The site on this target, a SET domain-containing protein from an unclassified Aureispira, posed a problem of mixed chemistry. A binder had to cover aromatic and aliphatic side chains on short strands and loops, while also accommodating an acidic loop on one side and an arginine on the other. Burying nonpolar surface is generally favorable, but burying a charge without a partner is costly.

Target sequence: MSQQIPHIFVAHSTLHGQGVFTGAKINAGSIIEICPILYLPKNDIVALQTTIINDYYFEWGTNLDAGALALGYGSIYNHSFKPNAYYNVDMENNTLSIYALRTITPGDEITINYNGDPEDDSPLWFESK

Starting binder, a nanobody (VHH): QVQLQESGGGLVQPGGSLRLSCAASGSSFRFINMGWYRQTPGNQRELVATIFSGGNTKYADSLKGRFTISRENAENTVYLQMNSLKPEDTAIYYCKYLDVEPDEDYSSYWGQGTQVTVSS

Here is the predicted structure of the unmutated complex.
Amino acid sequence: MSQQIPHIFVAHSTLHGQGVFTGAKINAGSIIEICPILYLPKNDIVALQTTIINDYYFEWGTNLDAGALALGYGSIYNHSFKPNAYYNVDMENNTLSIYALRTITPGDEITINYNGDPEDDSPLWFESK
Amino acid sequence: QVQLQESGGGLVQPGGSLRLSCAASGSSFRFINMGWYRQTPGNQRELVATIFSGGNTKYADSLKGRFTISRENAENTVYLQMNSLKPEDTAIYYCKYLDVEPDEDYSSYWGQGTQVTVSS
């Protein structure tokens, strides 16, 4: 199942490359997007290490040795250590969902913490591999 | 306001097991994650384990699968099963819940801590 609220859009980001933005207010706790994922088996992860995909997939699977490329806008949301959104994984249904952590003002970029926990200050490099 | 109460700590011999629990009371909106941290004197609290609202978990690398985080009945109670306990696991264990606040932000809530002591 996939779902995306109206008025979010992709645009150039001051943080990194492209980002996801909102044209409308999003209340804290609201669902922003339910992203289906493209499952990347362990062997594919090895092959993808030298490609741009290596910077975009999420860790997946019971041992976190597989990957997931979140579809919709799911792989375009940028990272922040002070995010306004968070993501939730559902490995049974192979979805990744974006929720507002706090109320998001029109015009703002929607950001998540790639560590999963909005308060996790851990360096990103160990999660992207 | 959310209030957290840990229980299940105590004195145990090396190789033993303990199960910690943390119950939340008060009003909440949506918990993002629930986790366990531990602290020894003179050190910062360190992550032990986190369980996210979707059910996925994250553990500190150093624990080698000896600890398991879980929750019961999707209620506001989280557990930490600690097996094969070692003296270095001696610490105050704190639960932490992260809750989305309805007005414009989120809050982290901490328990009071429960002492775990592993010694012969």
């Amino acid at each position: 199942m996939s779902q995306q609220i109206p008025h979010i859009f992709v645009a150039h980001s001051t943080l990194h490359g492209q980002g996801v933005f909102t044209g409308a207010k999003i209340n804290a706790g609201s669902i922003i997007e339910i992203c289906p994922i493209l499952y990347l088996p362990k062997n594919d992860i090895v092959a993808l290490q030298t490609t741009i995909i290596n910077d975009y997939y999420f860790e997946w699977g019971t041992n976190l040795d597989a990957g997931a490329l979140a579809l919709g806008y799911g792989s375009i949301y940028n990272h922040s250590f002070k995010p306004n959104a968070y993501y939730n994984v559902d490995m049974e249904n192979n979805t990744l969902s974006i929720y507002a952590l706090r109320t998001i003002t029109p015009g703002d970029e929607i950001t998540i913490n790639y560590n999963g926990d909005p308060e996790d200050d851990s360096p990103l490099w160990f999660e992207s591999k | 306001q959310v209030q957290l109460q840990e229980s299940g700590g105590g004195l145990v011999q090396p190789g033993g097991s303990l199960r910690l629990s943390c119950a939340a009371s008060g009003s909440s909106f949506r918990f993002i994650n629930m986790g366990w941290y531990r602290q020894t004197p003179g050190n910062q609290r360190e992550l032990v384990a986190t369980i996210f609202s979707g059910g996925n978990t994250k553990y500190a690398d150093s624990l080698k699968g000896r600890f398991t985080i879980s929750r019961e009945n999707a209620e506001n109670t989280v557990y930490l099963q600690m097996n094969s306990l070692k003296p270095e696991d001696t610490a105050i264990y704190y639960c932490k819940y992260l809750d989305v606040e309805p007005d414009e932000d989120y809050s982290s809530y901490w328990g009071q801590g429960t002492q775990v002591t592993v010694s012969s």

Residues are numbered sequentially along each chain, not by an antibody scheme. All structures and outcomes here were computed predictions, and none was tested experimentally.

In the starting model, the binder's CDR1 lay against the target's Gly29, Tyr86, Tyr99 and Asp117. CDR2 met the target's Asn88, Val89, Gly116 and Asp117. CDR3 spanned the target's Ala28, Tyr86, Leu101, Arg102, Pro118 and Glu119. Each candidate was made from, and compared with, the best design up to that point, called the baseline.

## Candidate 1: E101K/D103G

With E101K/D103G, predicted binding improved over the starting design. Both CDR3 positions were peripheral. The binder's Glu101 had only grazed the target's Ala28, as did its lysine replacement, while Gly103 brushed Ala28 as well as Thr103, the target residue that Asp103 had grazed. Elsewhere, the binder's Val100 gained packing on the target's Gly29 and Tyr106 gained a hydrogen bond to the target's Glu119, although Leu98 stopped packing on that glutamate.

Shedding negative charge may have suited an acidic target, or glycine may have let the loop settle differently. Neither mutation could be credited alone, and both entered the baseline.

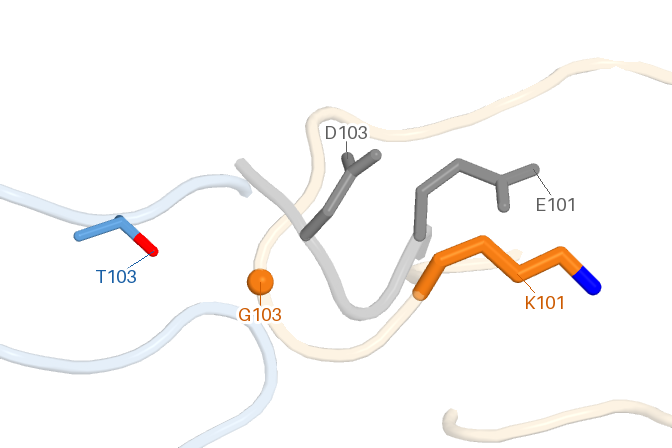
The D103G/E101K mutations are shown near the target's Thr103, with old side chains in gray, new ones in orange and target residues in blue. Each close-up shows one of several predicted models, with close polar atoms joined by dashes; the text goes by what most predictions agree on, which may be fewer bonds.

## Candidate 2: I32V/D105K

For I32V/D105K, the predicted outcome was a large loss of affinity. The binder's Ile32, in CDR1, had packed on the target's Tyr86, and Asp105, in CDR3, had formed a salt bridge with the target's Arg102. The variant could not be placed reliably, so its contacts were unknown. Valine offers less nonpolar surface and lysine would put like charges together, so either could have been responsible. The baseline stood.

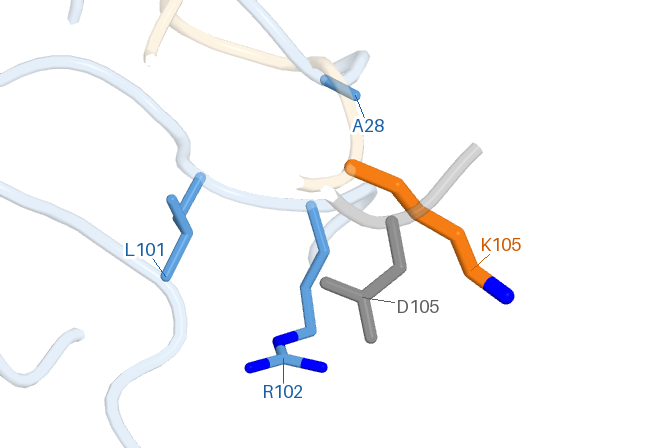
D105K is shown with the target's Ala28, Leu101 and Arg102, the variant laid onto the earlier design's pose.

## Candidate 3: P102L

The P102L variant, modelled with the target, appeared to be a much weaker binder. Pro102 in CDR3 had made only glancing contact with the target's Ala28, yet with leucine there the model found no dependable binding position. So faint a contact did not explain the result. Proline restricts the backbone and may have helped shape the loop in this version of the binder. The mutation was set aside.

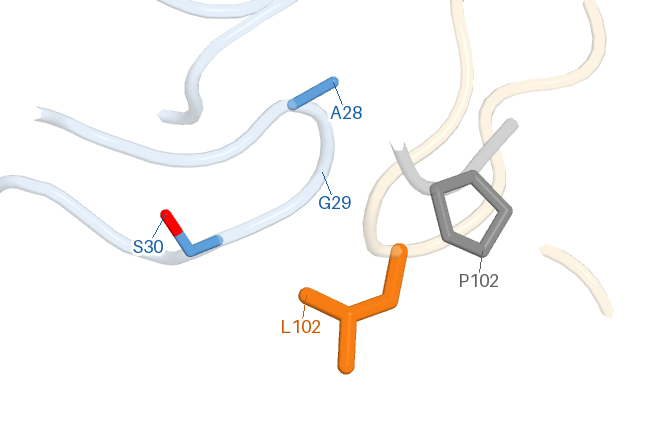
P102L is shown beside the target's Ala28, Gly29 and Ser30.

## Candidate 4: F29G

As a result of F29G, predicted affinity for the target rose. The binder's Phe29, in CDR1, had packed on the target's Gly29, whereas the new glycine made no persistent contact. Meanwhile, the binder's Leu98 regained its packing on the target's Glu119.

A contact is not necessarily a benefit: the bulky ring may have kept the binder from seating well elsewhere, or glycine may have relaxed CDR1. F29G joined the baseline.

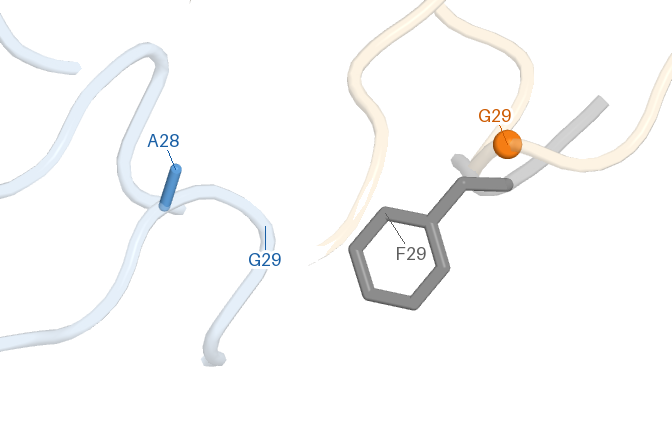
F29G is shown next to the target's Ala28 and Gly29.

## Candidate 5: N33S/D105P

With N33S/D105P present, the binder's hold was expected to loosen. Serine at CDR1 position 33 kept asparagine's hydrogen bond to the target's Asp117. Proline at 105 still packed on the target's Arg102 but could not form aspartate's salt bridge, and the binder's Arg30 lost its hydrogen bond to the backbone of the target's Gly29.

The binder's Lys58 gained a hydrogen bond to the target's Asn115, and Lys96 gained a salt bridge to Asp117 and packing on Glu119. These apparently did not offset the lost bonds or proline's constraint on the loop, and the baseline was kept.

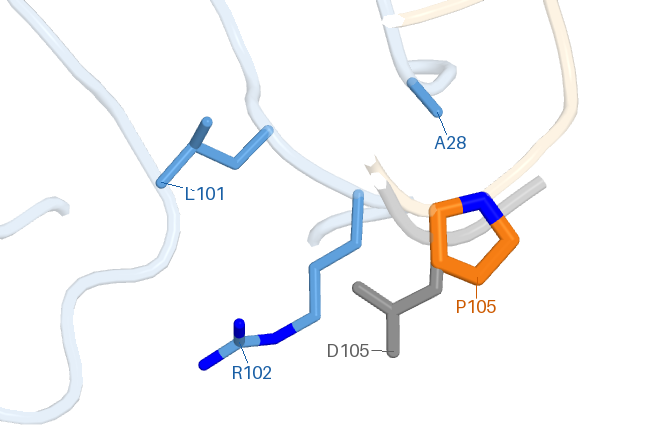
D105P is shown with the target's Ala28, Leu101 and Arg102.

## Candidate 6: L98M

After L98M, the modelled interface was plausibly about as stable as before. Methionine at this CDR3 position packed on the target's Pro118 and Glu119 just as leucine had, and the binder's Lys96 picked up a salt bridge with the target's Asp117. An uncharged side chain of similar size seemed able to cover the same proline ring and glutamate carbons. With no clear advantage, leucine stayed.

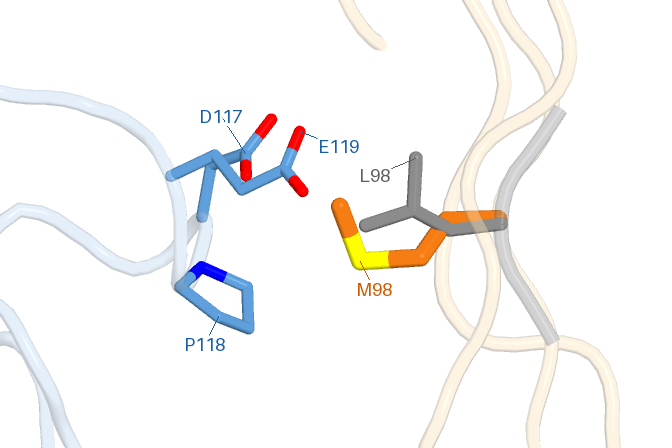
L98M is shown against the target's Asp117, Pro118 and Glu119.

## Candidate 7: F52P/Y106S

With F52P/Y106S, predicted binding deteriorated sharply from the baseline. The binder's Phe52, in CDR2, had rested on the target's Gly116 and Asp117. Tyr106, in CDR3, had packed on the target's Leu101 and Glu119, with a backbone hydrogen bond to the former and a further hydrogen bond to the latter. No trustworthy complex emerged. Removing both rings probably cost too much buried surface, though their shares could not be separated, and both were retained.

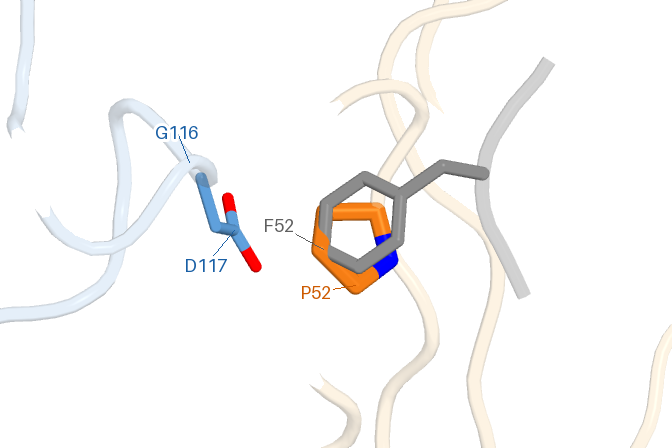
F52P is shown beside the target's Gly116 and Asp117.

## Candidate 8: I32L/D105Q

The prediction for I32L/D105Q was a large drop in affinity. The binder's Leu32 still packed on the target's Tyr86, and Gln105 on the target's Arg102, but the salt bridge was gone. The binder's Leu98 also lost packing on the target's Glu119, and Val100 on Ala28. New bonds from the binder's Lys58 to Asn115 and Lys96 to Asp117 evidently did not compensate.

Leucine branches at a different carbon from isoleucine, and glutamine lacks aspartate's charge, so either mutation could have unsettled the fit. Neither was adopted.

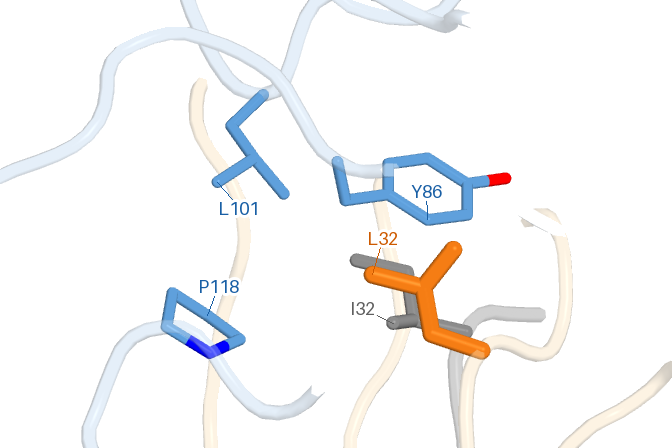
I32L is shown among the target's Tyr86, Leu101 and Pro118.

## Candidate 9: N56I/S108G

In the modelled complex, N56I/S108G seemed a weaker binder. Isoleucine at CDR2 position 56 kept asparagine's packing on the target's Val89 and also reached Met91. The binder's Ser108, in CDR3, had just grazed the target's Glu119, and glycine made no lasting contact. The binder's Ile32 gained packing on the target's Pro118, and Tyr106 on Arg102.

With packing mostly added, the contacts did not account for the decline. The baseline was unchanged.

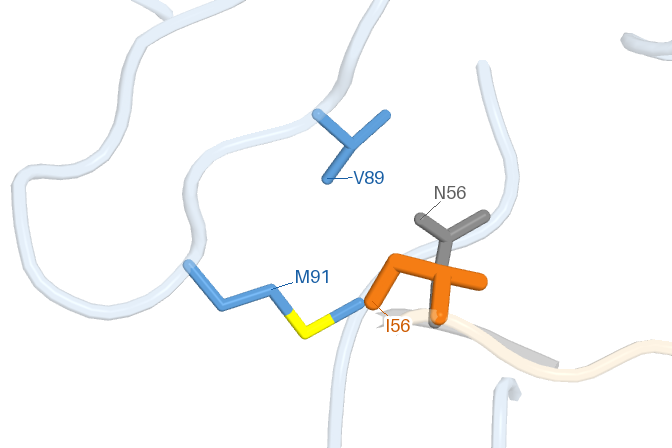
N56I is shown with the target's Val89 and Met91.

## Candidate 10: L98K

As a result of L98K, much of the predicted affinity was lost. The binder's Leu98 had covered the target's Pro118 and Glu119, and with lysine the model no longer settled on a convincing arrangement. A positive charge might seem suited to an acidic loop, but methionine's tolerance and lysine's penalty together suggested a spot that called for nonpolar packing. Leucine remained.

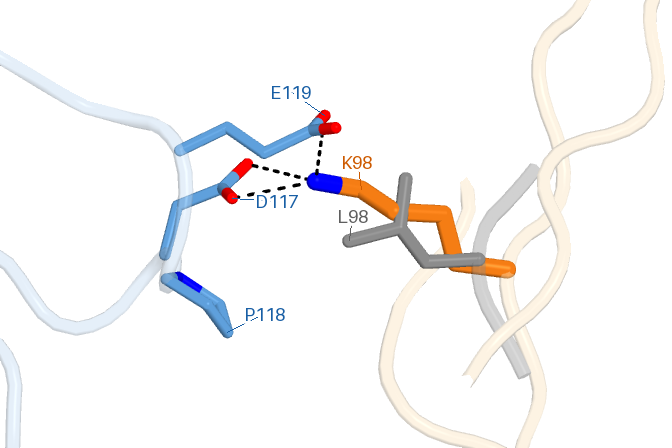
L98K is shown near the target's Asp117, Pro118 and Glu119.

## Candidate 11: Y106V/S108R

Given Y106V/S108R, the binder's grip was predicted to slacken. The binder's Val106 preserved the backbone hydrogen bond and packing with the target's Leu101, but lost tyrosine's packing and hydrogen bond with Glu119. Arg108, replacing a serine that had scarcely reached that glutamate, packed on it and formed a salt bridge. The binder's Ile32 also gained packing on the target's Pro118.

The new ion pair was plausibly a poor substitute for a ring that linked Leu101 to the acidic loop, though the arginine could have carried its own cost. The pair was dropped.

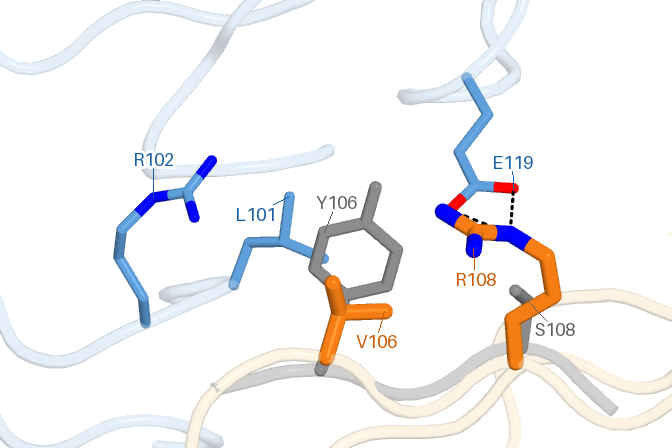
Y106V/S108R is shown with the target's Leu101, Arg102 and Glu119.

## Candidate 12: S53G/P102L

After S53G/P102L, the computed interface was plausibly more stable. Glycine at CDR2 position 53 gave up serine's hydrogen bond to the target's Asn88 and only brushed that residue. The binder's Leu102 packed on the target's Ser30, where proline had merely grazed Ala28. The binder's Val100 exchanged packing on Ala28 for Tyr86, Lys58 gained a hydrogen bond to the target's Asn115, and Arg30 lost its bond to the target's Gly29 backbone.

P102L had fared very poorly in candidate 3, but here it accompanied both F29G and S53G. Either glycine might have allowed a shift that accommodated leucine, or S53G might have supplied the benefit itself. Both new mutations entered the baseline.

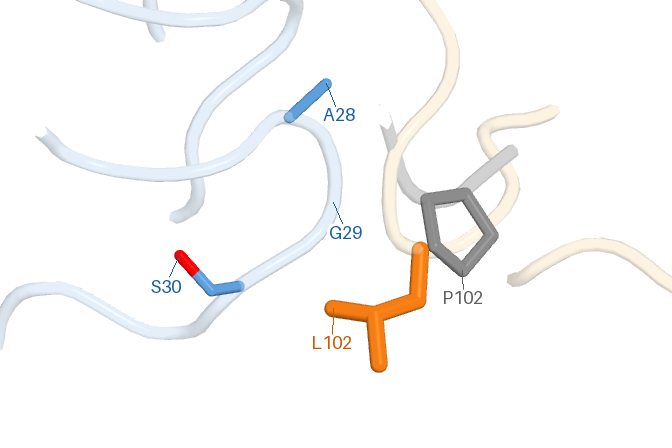
P102L is shown alongside the target's Ala28, Gly29 and Ser30.

## Candidate 13: N56V/L98R

With N56V/L98R, predicted binding fell far below the baseline. The binder's Asn56 had packed on the target's Val89, and Leu98 on Pro118 and Glu119, but the variant's placement was too uncertain to read contacts from. The result echoed L98K, making a charge at 98 the likelier cause, although valine at 56 was not cleared. Neither was kept.

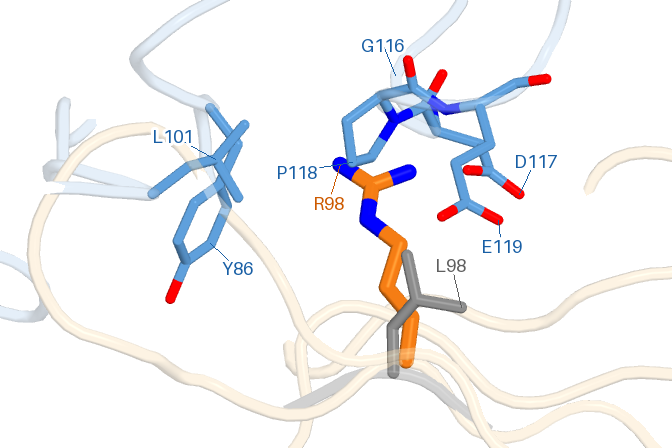
L98R is shown near the target's Tyr86, Leu101 and Gly116 to Glu119, the variant laid onto the earlier design's pose.

## Candidate 14: N33R/F52R

For N33R/F52R, the predicted outcome was a steep loss of affinity. The binder's Asn33 had hydrogen-bonded to and packed on the target's Asp117, while Phe52 lay over Gly116 and Asp117. The model gave no credible docking for the variant. Arginines could in principle pair with the acidic loop, but they may have been too long and too costly to bury where a small amide and a flat ring had fitted. The baseline stood.

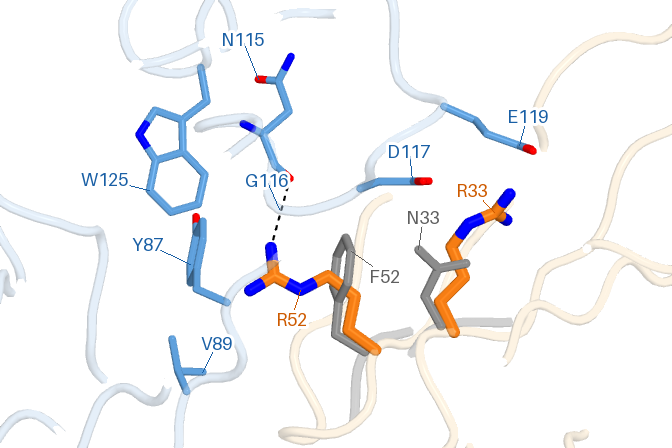
F52R/N33R is shown with target residues including Asn115, Gly116, Asp117 and Glu119.

## Candidate 15: I32T/V100I

Modelled with the target, I32T/V100I looked to be a far weaker binder. The binder's Ile32 had by then packed on both Tyr86 and Pro118 of the target, whereas threonine held no consistent contact. Isoleucine at CDR3 position 100 kept valine's packing on the target's Tyr86 and Leu101 but lost Gly29. The binder's Leu98 came off Glu119, while Phe31 gained packing on the target's Asn88 and Tyr99.

A smaller, polar residue at 32 probably left a nonpolar patch poorly covered, and extra bulk at 100 may have added to the disturbance. Neither was carried forward.

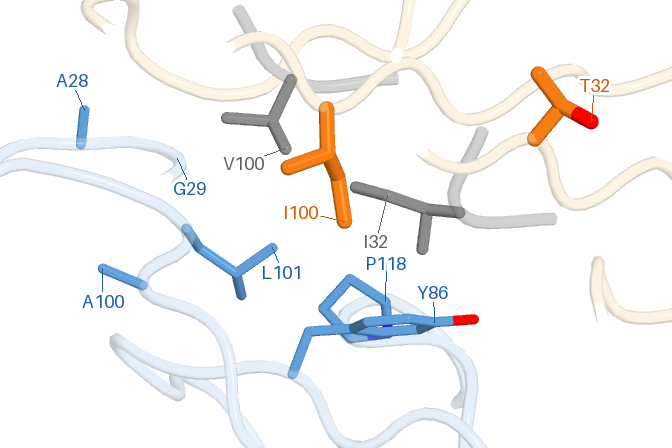
V100I/I32T is shown with target residues including Gly29, Tyr86, Leu101 and Pro118.

## Candidate 16: I32M/Y106V

As a result of I32M/Y106V, predicted affinity dropped greatly. The mutations replaced the binder's isoleucine against the target's Tyr86 and Pro118 and its tyrosine against Leu101 and Glu119, and no reliable complex was obtained. Y106V had still allowed a defined complex in candidate 11, hinting that flexible methionine added to the damage, but the baseline and partner mutation both differed. The baseline was retained.

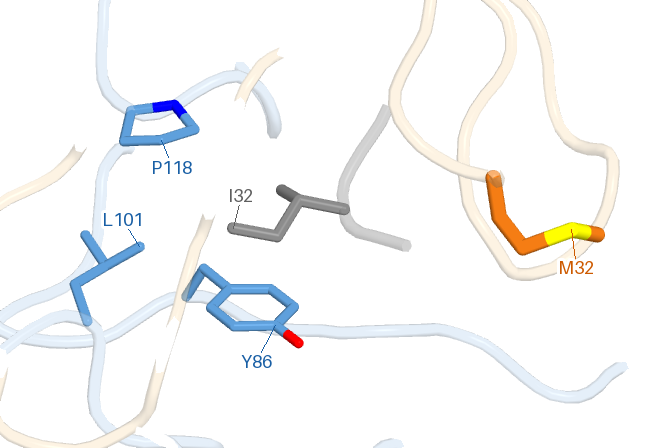
I32M is shown with the target's Tyr86, Leu101 and Pro118, the variant laid onto the earlier design's pose.

## The resulting design

The best design overall was candidate 12, carrying F29G/S53G/E101K/P102L/D103G. It was predicted to bind far better than the starting nanobody, with a confidently modelled interface.

Final sequence: QVQLQESGGGLVQPGGSLRLSCAASGSSGRFINMGWYRQTPGNQRELVATIFGGGNTKYADSLKGRFTISRENAENTVYLQMNSLKPEDTAIYYCKYLDVKLGEDYSSYWGQGTQVTVSS

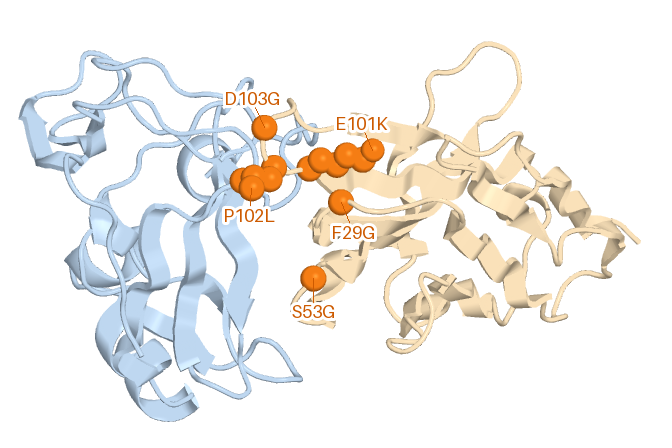
The whole final complex is shown with the target in pale blue, the binder in pale orange and the side chains that differ from the start as orange spheres.

## What the target wanted from a binder

The predictions favored a close nonpolar fit over the target's Tyr86, Leu101 and Pro118, supplied by the binder's Ile32, Leu98, Val100 and Tyr106. Position 98 accepted leucine or methionine. Every candidate that replaced Ile32, Phe52 or Tyr106 did worse, supporting a branched aliphatic residue at 32 and aromatic rings at 52 and 106, although each replacement came with another mutation.

Polar partners surrounded this core in the final model. The binder's Asn33 hydrogen-bonded to the target's Asp117, Tyr106 and Ser108 to Glu119, and the Gly54 backbone to Asn88. The binder's Lys96 paired with Glu119, and Lys58 with Asp120 while also bonding to Asn115. Aspartate remained the preferred residue at binder position 105, facing the target's Arg102, though the final model showed packing there without a salt bridge.

The predicted gains came at the rim: glycine at binder position 29, Lys101 with Gly103, and Gly53 with Leu102. In the final model, Gly103 made a backbone hydrogen bond with the target's Ala28, and Leu102 rested on its Ser30. The predictions argued against a positive charge at 98, arginines at 33 and 52 together, trimming the central aromatic rings, and assuming that leucine at 102 would suit a binder lacking the accompanying glycines.